Substitutions in a minibinder against UPF0235 protein G4N95_07930

The target is UPF0235 protein G4N95_07930 from an Anaerolineae bacterium.

Target sequence: MIRKKHPFTKGEKGAALAIRLIPRASKNEIVKVMDDGTVRIRITAPPVEGKANRALIKYLSKILDVSQSKIEIVAGKKSKNKLISIIGLNSRTVQKMILDKISRDSS

Starting binder sequence: QEEEEEERRMYEEFMEELKEKAKKFKEMAKQSKDPEERRRLRRKSEFYKRMYEKLEKKLKRGRIHMLDQQDVHISVFSIYQ

Co-folded model of the target and the binder:
Amino acid sequence: MIRKKHPFTKGEKGAALAIRLIPRASKNEIVKVMDDGTVRIRITAPPVEGKANRALIKYLSKILDVSQSKIEIVAGKKSKNKLISIIGLNSRTVQKMILDKISRDSS
Amino acid sequence: QEEEEEERRMYEEFMEELKEKAKKFKEMAKQSKDPEERRRLRRKSEFYKRMYEKLEKKLKRGRIHMLDQQDVHISVFSIYQ
């Protein structure tokens, strides 16, 4: 039987990502990297009862191609500014994937 | 100007939340009688503490600035996980 893995497996890579969440948007998208390095992300879900947070995690899971269980909002759950931990990817890879997504959406 | 001050406050709020989580899990570990649960709670506490320390270093060194094109994200590596 498959057991849920511990989130902090020894030797596993991880990254932290600061984002600014815009809920109730017309579509899910990564808008841009702001001057302070925060990534502006639009999510269609409303900002009620954790719906926007769950949708954000689902969206990041899709964009970064990692399980939702590897993504956690570690700070700012009740704020538009959120700090996200991502297990299984280093920061260079996360940055590359986000910048690639922005590039594809703008072309 | 004011944008740099607001950015600093955002990271300080993150750091405060991480510190509180580290304390919470450390305290929960002290109260747990189950060795496996105690170990898991300690690992969670250390995870949040390590993230706090990384943010603190970045903030104190002023490495959170726009001129470094590859430093637009906060990075955390878990080498003890």

All structures and binding outcomes here are computer predictions, not measurements.

What happens when the starting binder takes L18V and F77S?

Result: Predicted affinity is much lower, and the mutant has no reliable pose. Binder L18, in the first helix, rests against target V74, while strand residue F77 only grazes target G14 and S91. Both substitutions remove hydrophobic bulk, and either could be responsible.

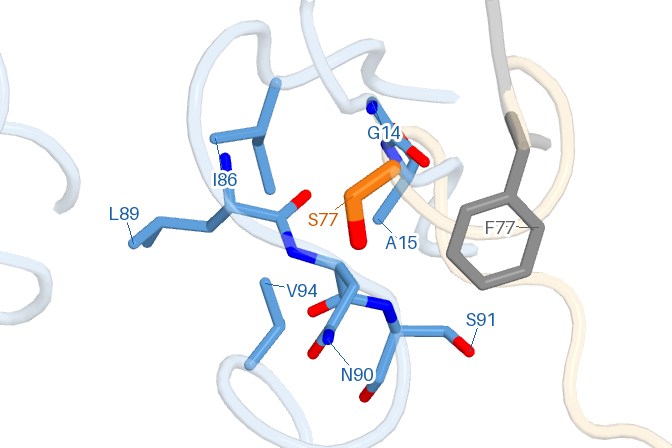
F77S near target G14, A15 and S91, with the old side chain gray, the new one orange and target residues blue, as in all close-ups. The close-ups each come from a single predicted structure, whose polar contacts are dashed; a bond that most other predictions lack is treated as absent in the text.

How does the binder respond to L18Y with F47M?

Result: The pair is expected to hurt badly, leaving the placement uncertain. Binder L18 and second-helix F47 both lean on target V74, and F47 also meets target F8. A bulky, polar-tipped tyrosine and a flexible methionine may fit this hydrophobic patch poorly.

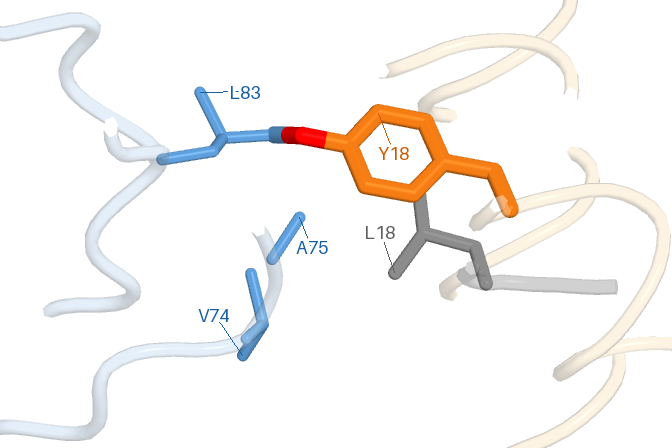
L18Y beside target V74, A75 and L83.

What do the binder loop substitutions M66H and S75H do?

Result: They are predicted to be harmless, but bring no gain and are not kept. Position 66 has no lasting target contact either way. Where binder S75 brushes target A16, histidine lies against target A18, D36, G37 and T38 and hydrogen-bonds to the backbone at A18, D36 and G37. Binder V76 loses target A16, which may offset these additions.

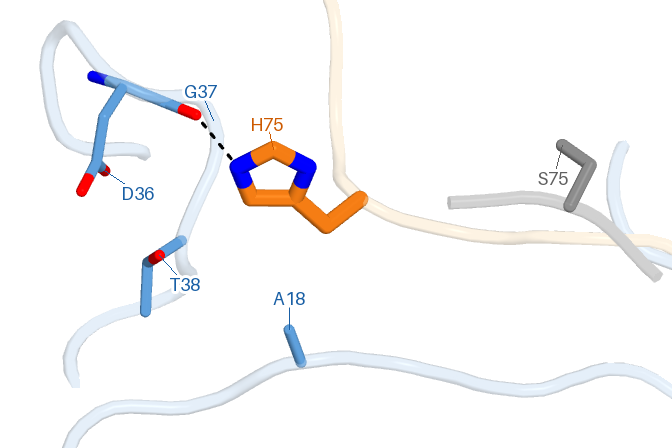
S75H among target A18, D36, G37 and T38.

What follows from Y48Q and Y80G in the binder?

Result: Predicted affinity is lower. Binder Y48, in the second helix, hydrogen-bonds to target E72 and covers target V74; glutamine loses the bond and hardly reaches V74. Binder L18 and M51 leave V74 too. Loop residue Y80 has no stable contact to lose, and glycine only skims target E12, K13 and G14, so the missing Y48 ring is the likelier cause.

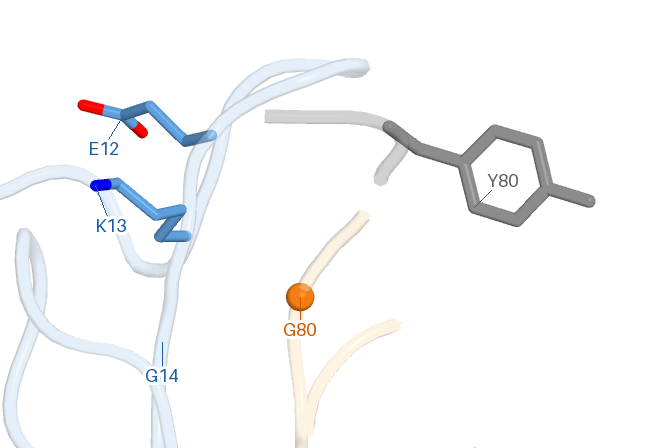
Y80G near target E12, K13 and G14.

How does the binder fare with L18F and V76S?

Result: This mutant is expected to bind less well. Binder F18 keeps target V74 and adds A75 and L83, while strand position 76 trades target A16 for L17 and a hydrogen bond to Q95. However, binder Y48 loses target E72 and V74, and M51 also loses V74. The larger ring may crowd out its neighbours.

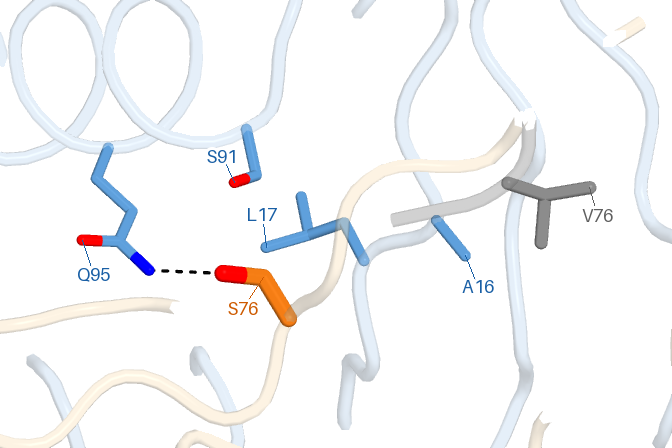
V76S with target A16, L17, S91 and Q95.

What comes of placing isoleucines in the binder through M51I and V72I?

Result: Predicted affinity is higher, and this becomes the running best. Binder I51, in the second helix, keeps target V74 but gives up L83; loop position 72 stays on target V33. Binder F47 gains target I87 and Y48 now packs against target E72, though V76 leaves target A16. A stiffer, branched side chain at 51 may help seat the helix, but the two substitutions share the credit.

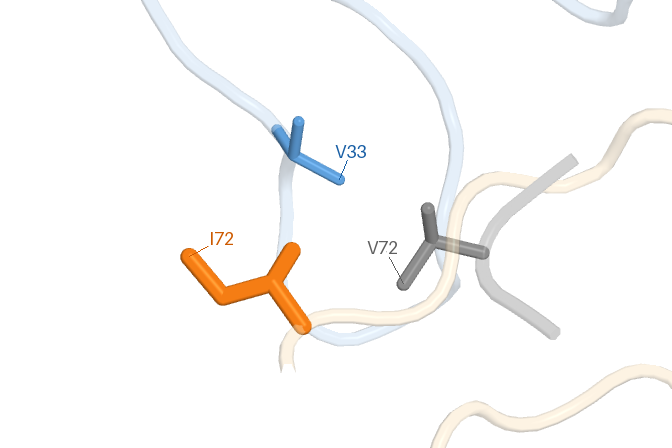
V72I beside target V33.

With those isoleucines carried forward, what do Y48A and I64K do?

Result: They are predicted to be very harmful. Alanine removes binder Y48's hydrogen bond to target E72 and its packing on E72 and V74. Loop position 64 holds no steady contact before or after, which again points to the tyrosine.

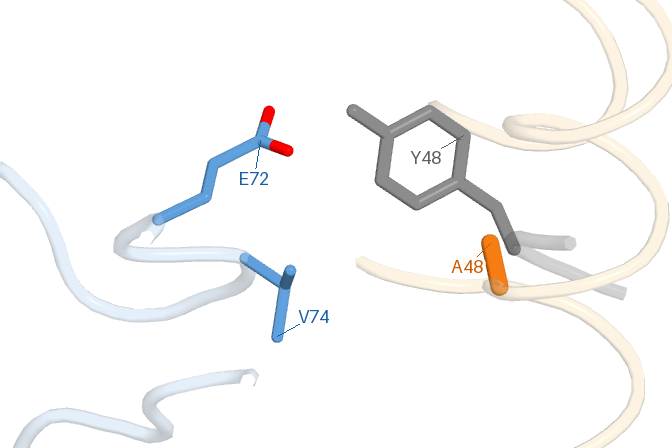
Y48A beside target E72 and V74.

What is the effect of V76D and I79V on the running best?

Result: Predicted affinity falls steeply, and the binder shifts position. In the running best, V76 nestles against target L17, S91 and V94, while loop residue I79 lies on target G14 and A15 and forms a backbone hydrogen bond with G14. Neither replacement keeps a stable contact. Burying aspartate's charge in a largely hydrophobic site is probably costly, though the shorter valine may contribute.

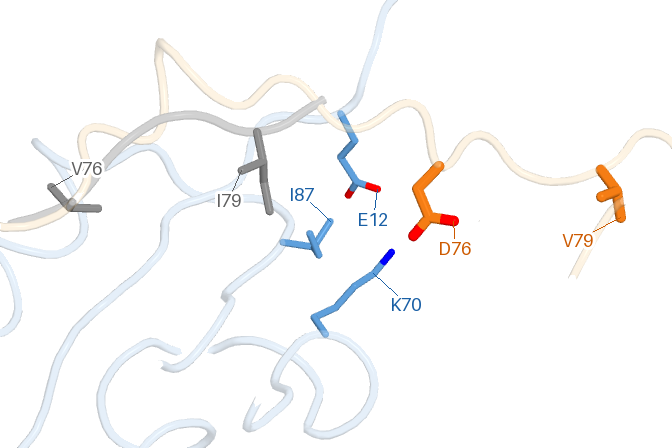
V76D and I79V, shown with target E12, K70 and I87.

What about the chemically similar binder replacements Y48F and I74V?

Result: These are expected to hurt greatly, and no dependable pose emerges. Phenylalanine lacks the hydroxyl that binder Y48 offers target E72. Valine shortens binder loop residue I74, which fills a pocket formed by target V33, V39, Q95, I98 and L99. Each removes just one small group, and either loss could matter.

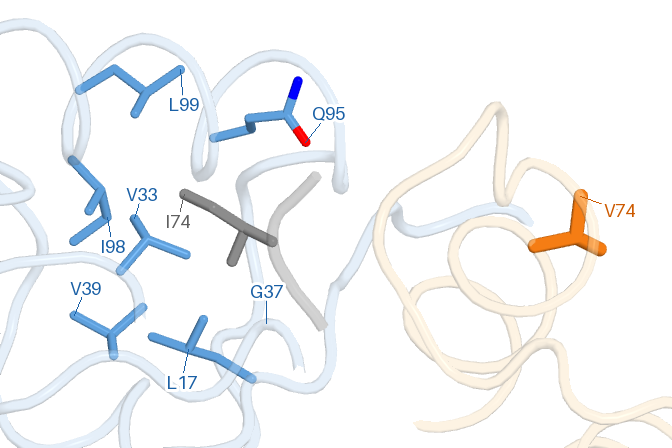
I74V among target L17, V33, V39, Q95, I98 and L99.

How do L55A and I74M affect the binder?

Result: Predicted affinity is far lower, with the complex left uncertain. Binder L55, in the second helix, sits on target L83, which alanine probably cannot reach. Methionine keeps binder position 74 hydrophobic, but its unbranched shape may suit the pocket around target V33 and I98 less well.

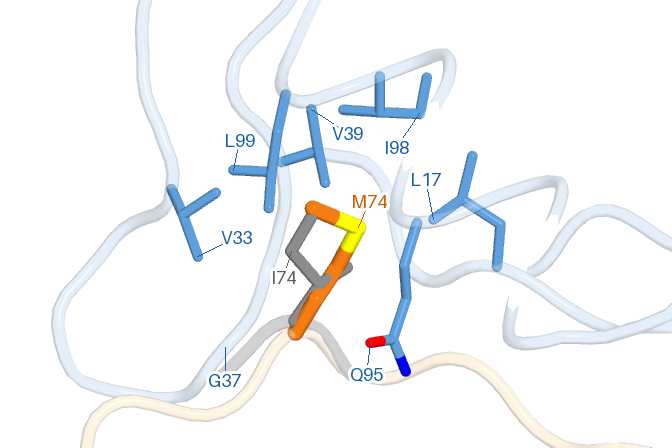
I74M among target L17, V33, V39, Q95, I98 and L99.

What happens when binder L18F is paired with V76R?

Result: The combination is predicted to be severely harmful and yields no trustworthy pose. It enlarges the residue on target V74 and puts a long, charged side chain where valine meets target L17, S91 and V94. Serine, aspartate and arginine at 76 all accompany predicted losses, suggesting a hydrophobic preference, although none appears alone.

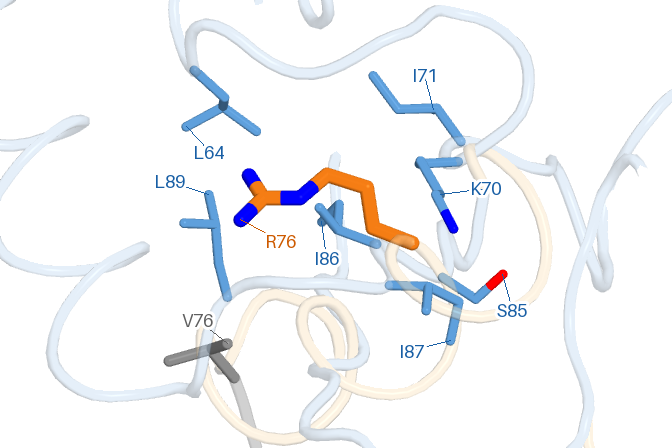
V76R, shown with target L64, K70, I71, I87 and L89.

What do E37R and I51M, both in the binder's second helix, change?

Result: Predicted affinity is lower. Position 37 stays without a firm target contact. The restored methionine touches target L83 as well as V74, but binder F47 loses target I87 and Y48 loses its packing on target E72. These are the contacts that arrived with I51, which supports isoleucine here, though the charge reversal at 37 could play a part.

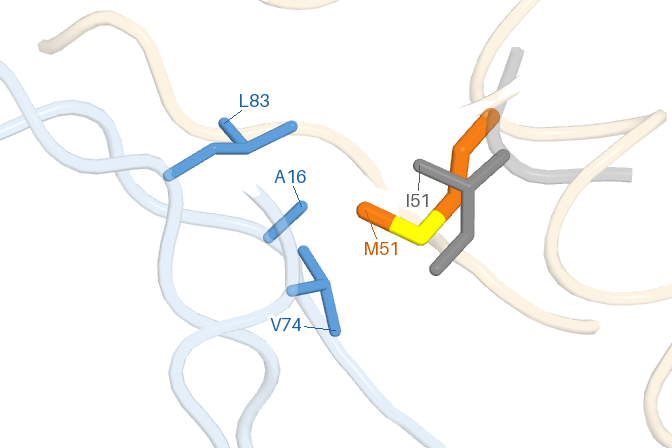
I51M near target A16, V74 and L83.

Where do F14W and H73L take the binder?

Result: They are expected to help, and the mutant becomes the running best. In the first helix, binder W14 retains phenylalanine's contacts with target A75, N81, K82 and L83 and reaches A18. It also hydrogen-bonds to the N81 backbone, something phenylalanine's ring cannot do. In the loop, binder H73 only brushes target V33 and G37, whereas the backbones of L73, D71 and I74 now bond to target Q95. Either region could supply the predicted gain.

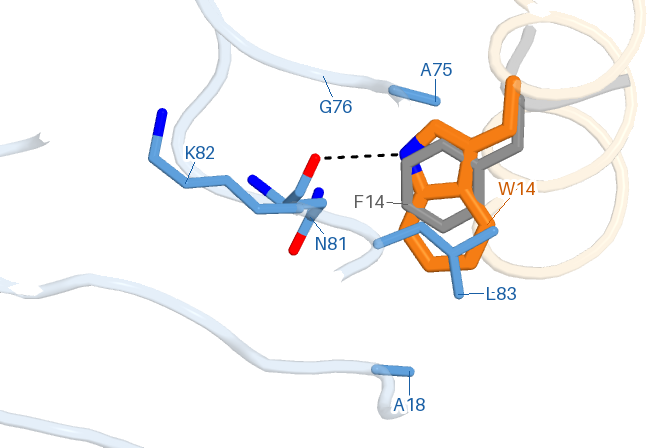
F14W among target A18, A75, N81, K82 and L83.

Building on that binder, what do K44R and I74V do?

Result: They are predicted to be harmful. Unlike the lysine, second-helix R44 engages the target, packing on F8 and forming a salt bridge with E72. But the pose moves, and binder V74 lies on target A16, away from the pocket of L17, V33, V39, Q95 and I98 that isoleucine fills. Binder I51 also loses target V74. The salt bridge apparently cannot compensate.

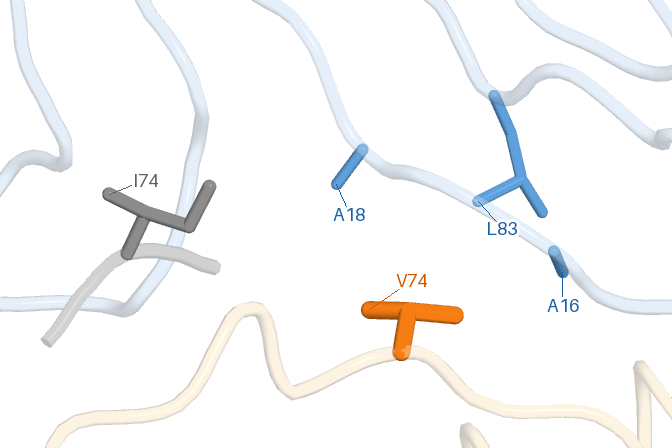
I74V with target A16, A18 and L83.

And if binder K44R comes with R40Y instead?

Result: Predicted affinity is again lower. Both second-helix positions gain contacts: Y40 with target H6 and F8, and R44 with target F8 and E72. The binder shifts, and its Y80 loses target E12 and G14. Both R44 mutants change pose, so arginine may pull the binder out of place.

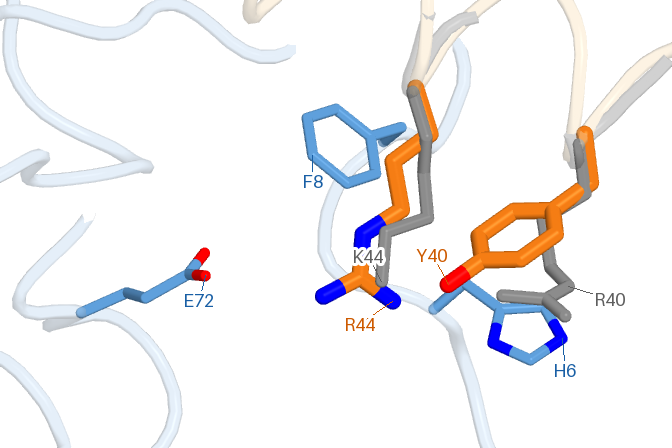
R40Y and K44R near target H6, F8 and E72.

What results from W14T and Q70E in the binder?

Result: A large drop in affinity is predicted, with no convincing pose. Threonine is too small to replace binder W14 across target A18, A75, N81, K82 and L83. Loop residue Q70 bonds to target R92 through its backbone, which glutamate could also do, so losing the tryptophan is the more plausible cause.

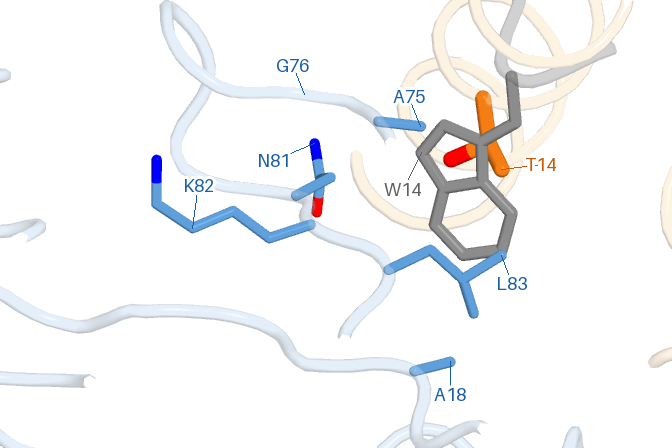
W14T among target A18, A75, N81, K82 and L83.

The best design overall carries F14W, M51I, V72I and H73L. It has a confidently modelled interface and much higher predicted affinity than the start.

Final binder sequence: QEEEEEERRMYEEWMEELKEKAKKFKEMAKQSKDPEERRRLRRKSEFYKRIYEKLEKKLKRGRIHMLDQQDILISVFSIYQ

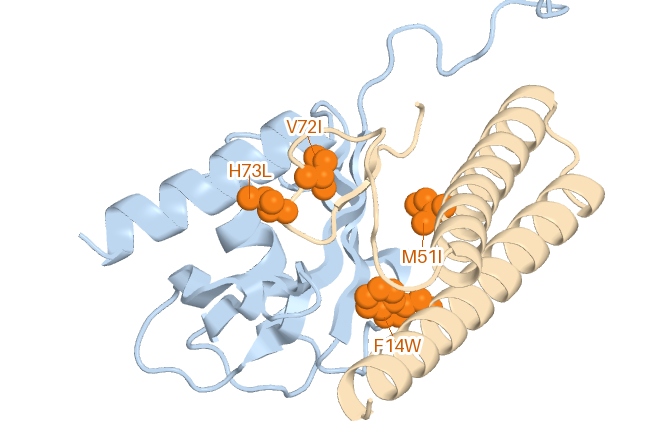
The final complex, with the target pale blue, the binder pale orange and side chains that differ from the start as orange spheres.

What does this target want from a binder? The predictions favor hydrophobic cover for target V74 and L83 from binder L18, I51 and L55, with F47 on target I87. They also favor aromatics that can hydrogen-bond: binder W14 at target N81 and Y48 at target E72. In the binder's tail, they favor isoleucine at 74 in the pocket around target V33 and I98, valine at 76 against target L17 and V94, and backbone bonds to target G14, A16, A18, G37 and Q95.

Since substitutions come in pairs, individual preferences remain inferences. The predictions argue against shrinking binder positions 14, 48 or 74, resizing L18, putting polar or charged residues at 76, and adding contacts near target F8 that displace the rest of the interface.